A binder for this site on a DUF6265 domain-containing protein from Sphingomonadaceae faces a mixed surface. Strands bearing aromatic and aliphatic side chains lie beside acidic loops and exposed arginines, so covering the nonpolar parts means also accommodating charges of both signs. The binder is a 116-residue nanobody whose starting sequence has no reliably predicted position on the target. All structures and binding outcomes described here are computed, not measured.

Target sequence: MKPVCLVMFLAALSSPPAMADETRVAPPGHVPPPAAIESLAWLAGHWEGTGIDGHAAIETYSPPLAGAIVGHFVQTDAQGAIAFSEFVHIVEADGSLVLRLKHFDAGLKGWEEKAEVQSFPLVAIADGAVYFDGLTMRRDGENGLVSAVVFRRGDGSTGELVFRYTKAGPTR

Starting nanobody: QVQLQESGGGLVQAGGSLRLSCVASGRIPSSSRMVWFRQAPGKERKFVAAIFPGTTNYAESVKGRFTISRDNAKNTVHLQMNSLKPEDTAVYYCHSLNIKRKSEYWGKGTQVTVSS

Computed backbone of the complex, before any changes:
Amino acid sequence: MKPVCLVMFLAALSSPPAMADETRVAPPGHVPPPAAIESLAWLAGHWEGTGIDGHAAIETYSPPLAGAIVGHFVQTDAQGAIAFSEFVHIVEADGSLVLRLKHFDAGLKGWEEKAEVQSFPLVAIADGAVYFDGLTMRRDGENGLVSAVVFRRGDGSTGELVFRYTKAGPTR
Amino acid sequence: QVQLQESGGGLVQAGGSLRLSCVASGRIPSSSRMVWFRQAPGKERKFVAAIFPGTTNYAESVKGRFTISRDNAKNTVHLQMNSLKPEDTAVYYCHSLNIKRKSEYWGKGTQVTVSS
């Protein structure tokens, strides 16, 4: 089981060891570091790439406004239809940042209860990269974005799911 | 913790059929992605089929012959394997990925052997 990671259809053929190379997990007692939303202005835009099983995925983020970035993620299936989506807020909270999201099916029916959100407090921030607890977004060269989410296994080990994107062209 | 147990493997002649089952000891949320992988002797583990709410996906080598299905009431995923070929011989593993809870589980595998 250790060499298995849920990655793009090509990576699934190699089944590499489970490695959380992109993500950072907060240690117990972690205090999110000071940060302002403007540090993530580079996230703004439309990012296109591939995700689960090698099928198309996108992420889109607003510019910073009112202490927040608002965005969404879409995963497609083998038929090119929506498999699920996420609605995302990255907000300033308690002098730091937190990423919150909910999941939806193709009919916009939520997976979370009305008051339930998935929350990812900030662990670290660097030029062109943000590390939330188990969720990373970073630039990959001039025009690339990598997003990654940690996954826990039944044996206590961890792996991650990695999404790789290119920014949609400025010609539009 | 969820435990996955595969069953239904065995020896079958080419052209025959088998139905694999993967039963979970705990509840599998309907939002979980369930996958069958297989590993032939001396080869890397390969994707076979996946089922996720509203969608299925198949490796090209099994399209039209294999069907993945899910019975959420019984916490069970099935792989119906028809028109079996000797190259389908492998240990078949069940895999569960819960996107919401960010967790994954593997079964121990069941052997399928297709004789020519």

Residues are numbered sequentially along each chain, without an antibody numbering scheme. Mutations are always in the nanobody, and each variant is compared with the parent sequence, the best design up to that point.

## Variant 1

Lys102→Arg/Ser103→Val, in CDR3, is predicted to bind far better than the starting sequence. A defined complex appears, in which Arg102 lies against target Phe120, Val149 and Phe151, hydrogen-bonds to Gln118 and pairs its backbone with that of Arg152. Val103 rests against target Arg152. Arginine plausibly suits this spot because its long stem and flat guanidinium can cover nonpolar surface while still donating hydrogen bonds. The mutations cannot be credited separately, and both enter the parent sequence.

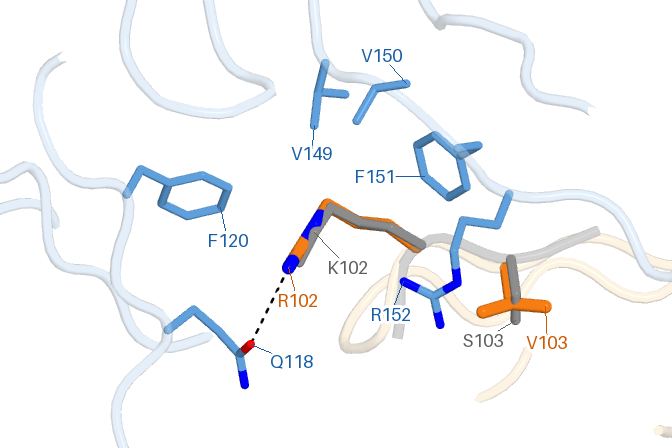
Lys102→Arg/Ser103→Val near target Gln118, Phe120, Val149, Phe151 and Arg152, with old side chains in gray, new ones in orange and target residues in blue. Throughout, dashed lines are the polar contacts of just the one model drawn; the description keeps to bonds found in a majority of the models.

## Variant 2

For Asn57→Arg/Arg102→Ser, the predicted effect is strongly negative, and the model can no longer place the nanobody reliably. Asn57, in CDR2, only grazes target Ala78 in the parent. Serine at 102 is too short to span the nonpolar patch and reach Gln118, a likely cost, although the arginine at 57 may also contribute. Neither mutation is kept.

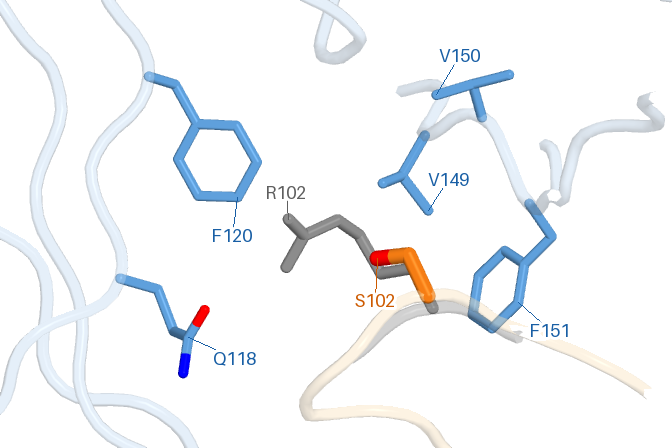
Arg102→Ser beside target Gln118, Phe120, Val149, Val150 and Phe151.

## Variant 3

Asn98→Asp/Tyr105→Pro comes out far behind in the prediction, with no well-defined complex. In the parent's CDR3, Asn98 brushes target Phe151 and Tyr105 lies against Gly154. Aspartate brings a charge near nonpolar surface, while proline removes the ring and restricts the backbone. Either could disturb the loop, and the parent is retained.

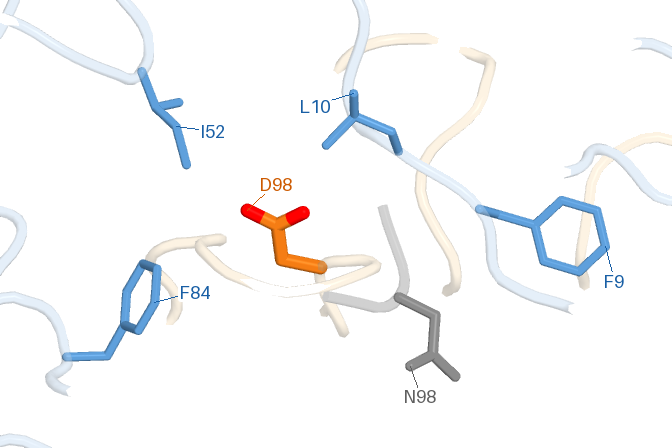
Asn98→Asp with target Phe9, Leu10, Ile52 and Phe84.

## Variant 4

Arg102→Val is computed to be highly unfavorable. This mutation alone leaves the nanobody without a dependable binding mode. Valine is hydrophobic, but it cannot hydrogen-bond to target Gln118 and probably lacks the reach to cover Phe120, Val149 and Phe151. Arg102 stays.

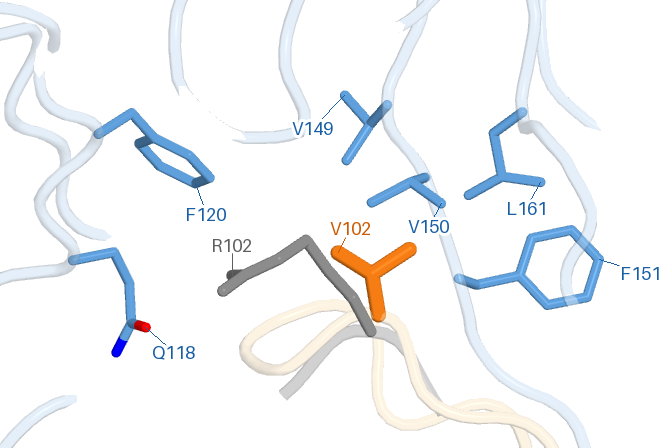
Arg102→Val among target Gln118, Phe120, Val149, Phe151 and Leu161.

## Variant 5

With Lys100→Asn/Val103→Asp, the nanobody is predicted to bind much worse. Lys100 in CDR3 lies along target Trp111 and Glu112, hydrogen-bonds to the Trp111 backbone and forms a salt bridge with Glu116. In the shifted complex, Asn100 keeps the Glu112 contact and hydrogen-bonds to Gln118, while Asp103 only skims Phe151 and Arg152. The new hydrogen bonding apparently does not replace a long cation at this acidic loop, though the aspartate may share responsibility. Both mutations are dropped.

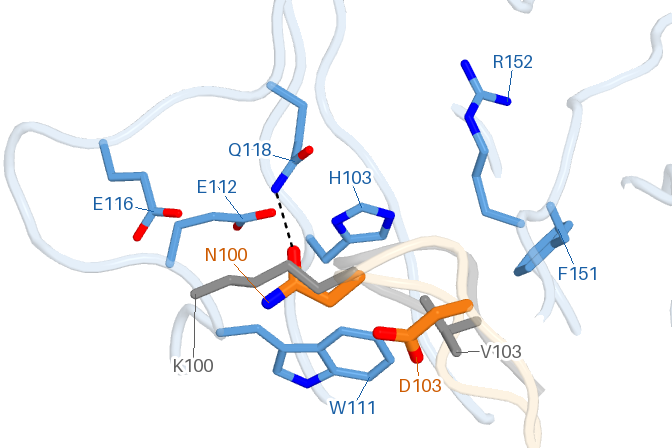
Lys100→Asn/Val103→Asp with target Trp111, Glu112, Glu116, Gln118, Phe151 and Arg152.

## Variant 6

Val103→Thr leaves predicted binding essentially unchanged. Threonine has valine's branched shape, with a hydroxyl in place of a methyl group. Packing against target Arg152 gives way to light contact with Phe151 and Arg152, which suggests that close nonpolar packing here is dispensable. The parent keeps Val103.

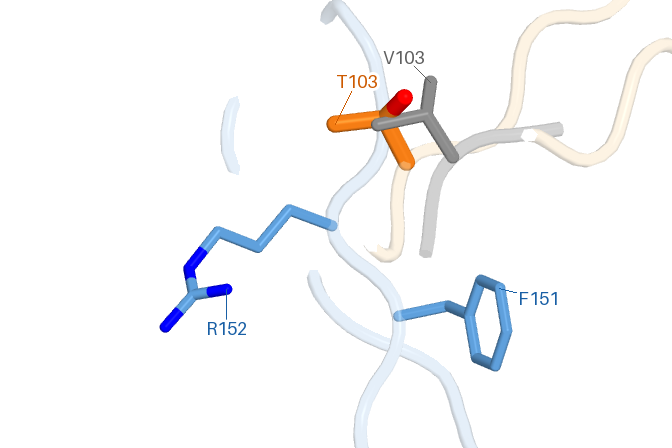
Val103→Thr next to target Phe151 and Arg152.

## Variant 7

The CDR2 pair Phe52→Tyr/Asn57→Val has a large negative predicted effect. Nanobody Phe52 sits against target Ala83 and Phe84, whereas Tyr52 makes only glancing contact with target Ile52 and Asp53. Val57 packs against Ala78, but the nanobody moves and Arg102 loses its hydrogen bond to Gln118. The added hydroxyl may be poorly accommodated on the nonpolar patch, or Val57 may drive the movement. The pair is not carried forward.

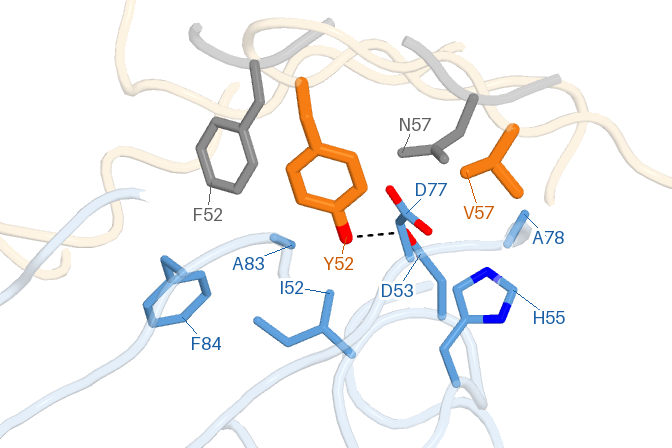
Phe52→Tyr/Asn57→Val with target Ile52, Asp53, Ala78, Ala83 and Phe84.

## Variant 8

Arg102→Asp is predicted to bind far worse, and no reliable complex forms. Aspartate offers little surface to target Phe120, Val149 and Phe151 and cannot donate arginine's hydrogen bond to Gln118. Removing water from a short carboxylate on this patch is probably costly as well. The parent is unchanged.

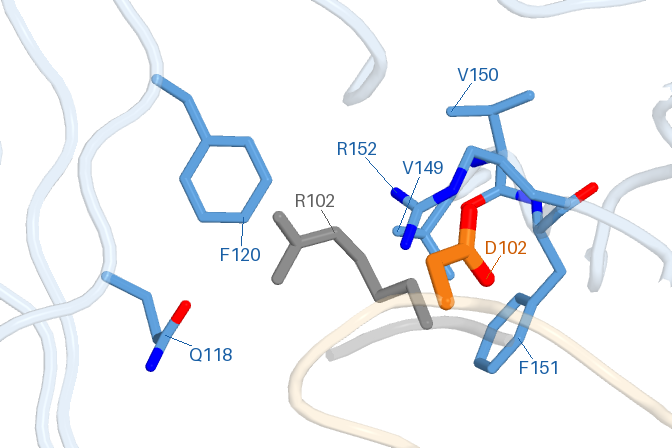
Arg102→Asp, with the variant laid onto the earlier design's pose, near target Gln118, Phe120, Val149 and Phe151.

## Variant 9

Tyr58→Phe comes out level with the parent in the prediction. Neither ring makes persistent contact with the target from this CDR2 position, so removing the hydroxyl presumably changes little at the interface. Tyr58 is retained.

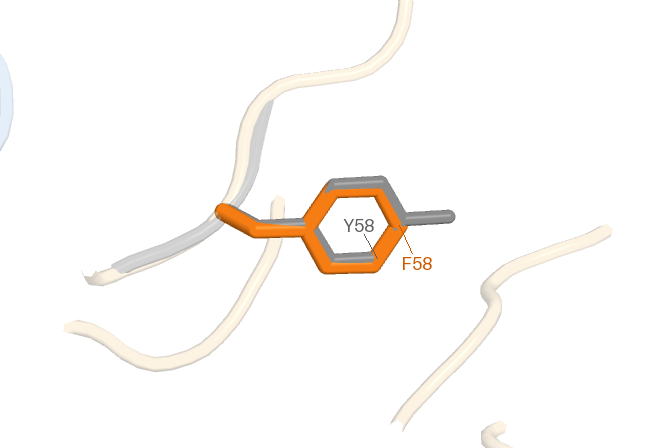
Tyr58→Phe, with the old binder laid onto the new pose and no target residue close enough to be drawn.

## Variant 10

Asn57→Phe is computed to be strongly unfavorable. Where asparagine just reaches target Ala78, the ring packs against His55, Asp77 and Ala78. However, the nanobody shifts, separating Lys100 from its packing on Trp111 and breaking the hydrogen bond from Arg102 to Gln118. A local gain in CDR2 thus seems to come at the expense of more valuable CDR3 interactions. Asn57 stays.

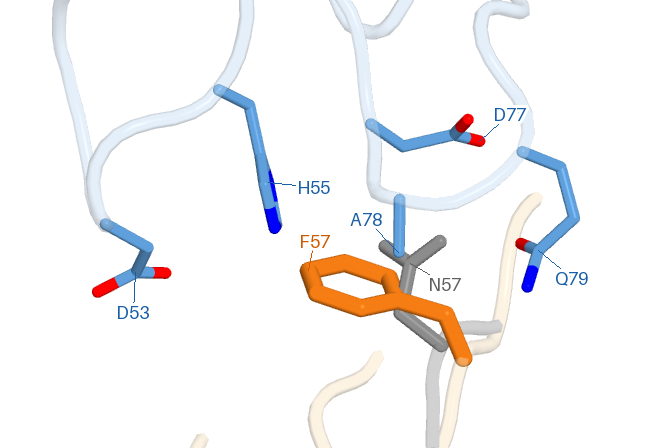
Asn57→Phe beside target Asp53, His55, Asp77, Ala78 and Gln79.

## Variant 11

Ile99→Trp/Glu104→Trp falls far behind in the prediction and yields no trustworthy placement. In the parent's CDR3, Ile99 fits against target Phe84 and Trp111. Glu104 packs and forms a salt bridge with Arg153, while its backbone hydrogen-bonds to those of Arg152 and Gly154. Tryptophan may be too bulky at 99, and it removes the complementary charge at 104, but these effects cannot be separated. Neither mutation is adopted.

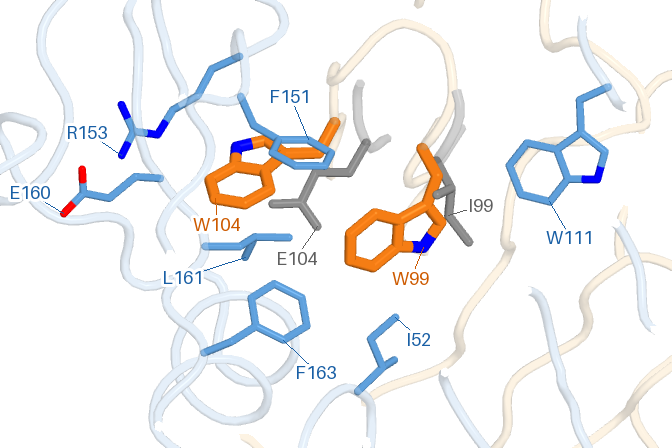
Ile99→Trp/Glu104→Trp with target Ile52, Trp111, Phe151, Arg153 and Leu161.

## Variant 12

For Leu97→Phe, the predicted effect is positive. Leucine at this CDR3 position packs against target Phe151, and phenylalanine extends the contact to Phe9 and Leu161. The nanobody adjusts its position, bringing Glu104 against Phe151 too. The larger ring probably covers the hydrophobic strand surface more completely. This variant becomes the parent sequence.

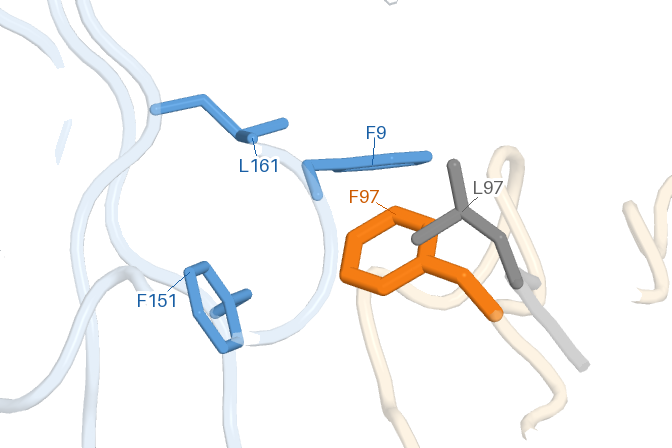
Leu97→Phe with target Phe9, Phe151 and Leu161.

## Variant 13

Pro53→Ala is computed to be favorable. Proline at this CDR2 position has no lasting target contact, while alanine lightly touches target Ala83 in a shifted complex. So small a contact hardly explains the gain. Removing the proline ring may instead let the loop around nanobody Phe52 settle more easily. Ala53 joins the parent sequence.

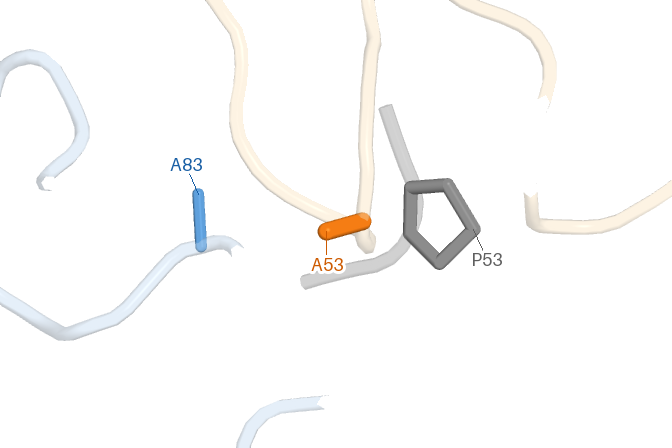
Pro53→Ala near target Ala83.

## Variant 14

Ile99→Val is predicted to bind about as well as the parent. The shorter side chain still packs against target Phe84 and Trp111, although the complex shifts and nanobody Phe52 loses its packing on Ala83. Either branched aliphatic residue appears adequate here, and Ile99 is kept.

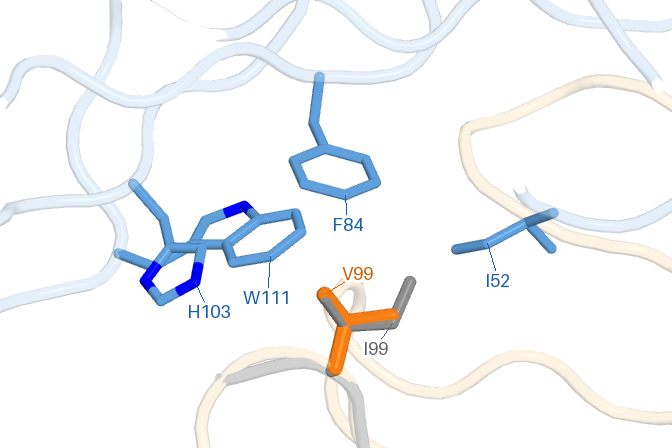
Ile99→Val among target Ile52, Phe84, His103 and Trp111.

## Variant 15

Arg102→Tyr comes out behind in the prediction. The nanobody shifts, but the ring preserves packing against target Phe120, Val149 and Phe151, and the backbone still pairs with Arg152. The hydrogen bond to Gln118 is lost despite tyrosine's hydroxyl. A large side chain therefore seems sufficient to maintain a defined complex, while arginine's polar tip may add to it. The parent keeps arginine.

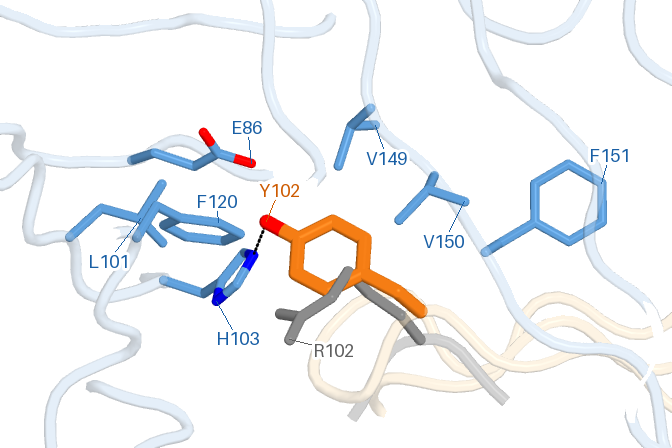
Arg102→Tyr with target His103, Phe120, Val149, Val150 and Phe151.

## Variant 16

With Arg102→Phe, the nanobody is predicted to bind worse. The ring covers the same nonpolar patch and also meets target His103, with backbone pairing to Arg152 intact. As the complex shifts, nanobody Gln1 gains a hydrogen bond to the backbone of target Gly154. These additions apparently fail to offset the missing hydrogen bond to Gln118, and the mutation is not kept.

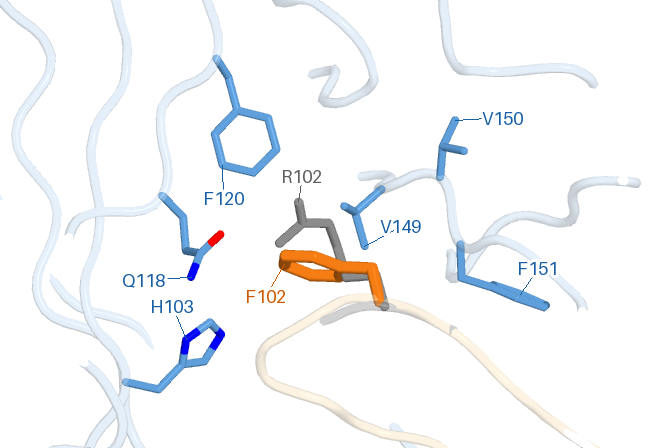
Arg102→Phe with target His103, Gln118, Phe120, Val149 and Phe151.

## Final design and site preferences

The best design overall is variant 13, which carries Pro53→Ala/Leu97→Phe/Lys102→Arg/Ser103→Val. It has a confidently modelled interface and is predicted to bind far better than the starting nanobody.

Final sequence: QVQLQESGGGLVQAGGSLRLSCVASGRIPSSSRMVWFRQAPGKERKFVAAIFAGTTNYAESVKGRFTISRDNAKNTVHLQMNSLKPEDTAVYYCHSFNIKRRVEYWGKGTQVTVSS

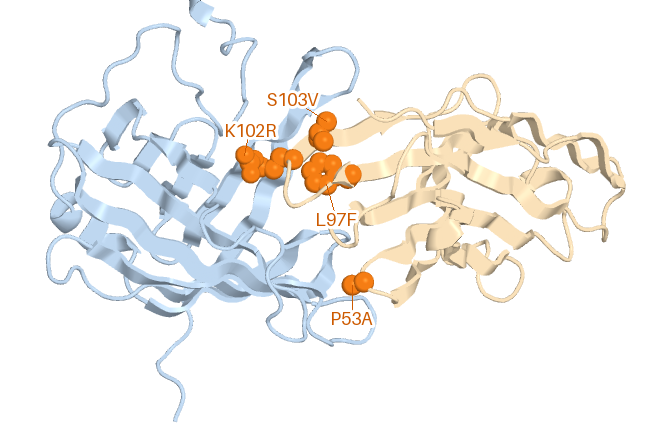
The whole final complex, with the target in pale blue, the nanobody in pale orange and side chains that differ from the start as orange spheres.

The predictions favor an interface carried mainly by CDR3. Nanobody position 102 is best served by arginine, which covers target Phe120, Val149 and Phe151 and hydrogen-bonds to Gln118. Aromatic replacements are moderately worse in the prediction, and short ones far worse. Position 97 favors phenylalanine over leucine against Phe151 and Leu161, position 99 accepts isoleucine or valine against Phe84 and Trp111, and position 103 accepts valine or threonine.

The modelled interface also matches charges, with nanobody Lys100 paired to target Glu116, Glu104 to Arg153 and CDR1 Arg33 to Asp53, although no variant isolates these salt bridges. Backbone hydrogen bonds from positions 102 and 104 hold CDR3 along target Arg152 to Gly154. In CDR2, the favored arrangement has Phe52 against target Ala83, Phe84 and Trp111, followed by alanine rather than proline at 53.

The predictions argue against shortening residue 102 or placing a bulky ring at 57. They also disfavor the paired mutations that remove the charge at 100 or 104, or that bring aspartate to 98 and proline to 105. Added packing is favored here only when the existing CDR3 interactions survive it.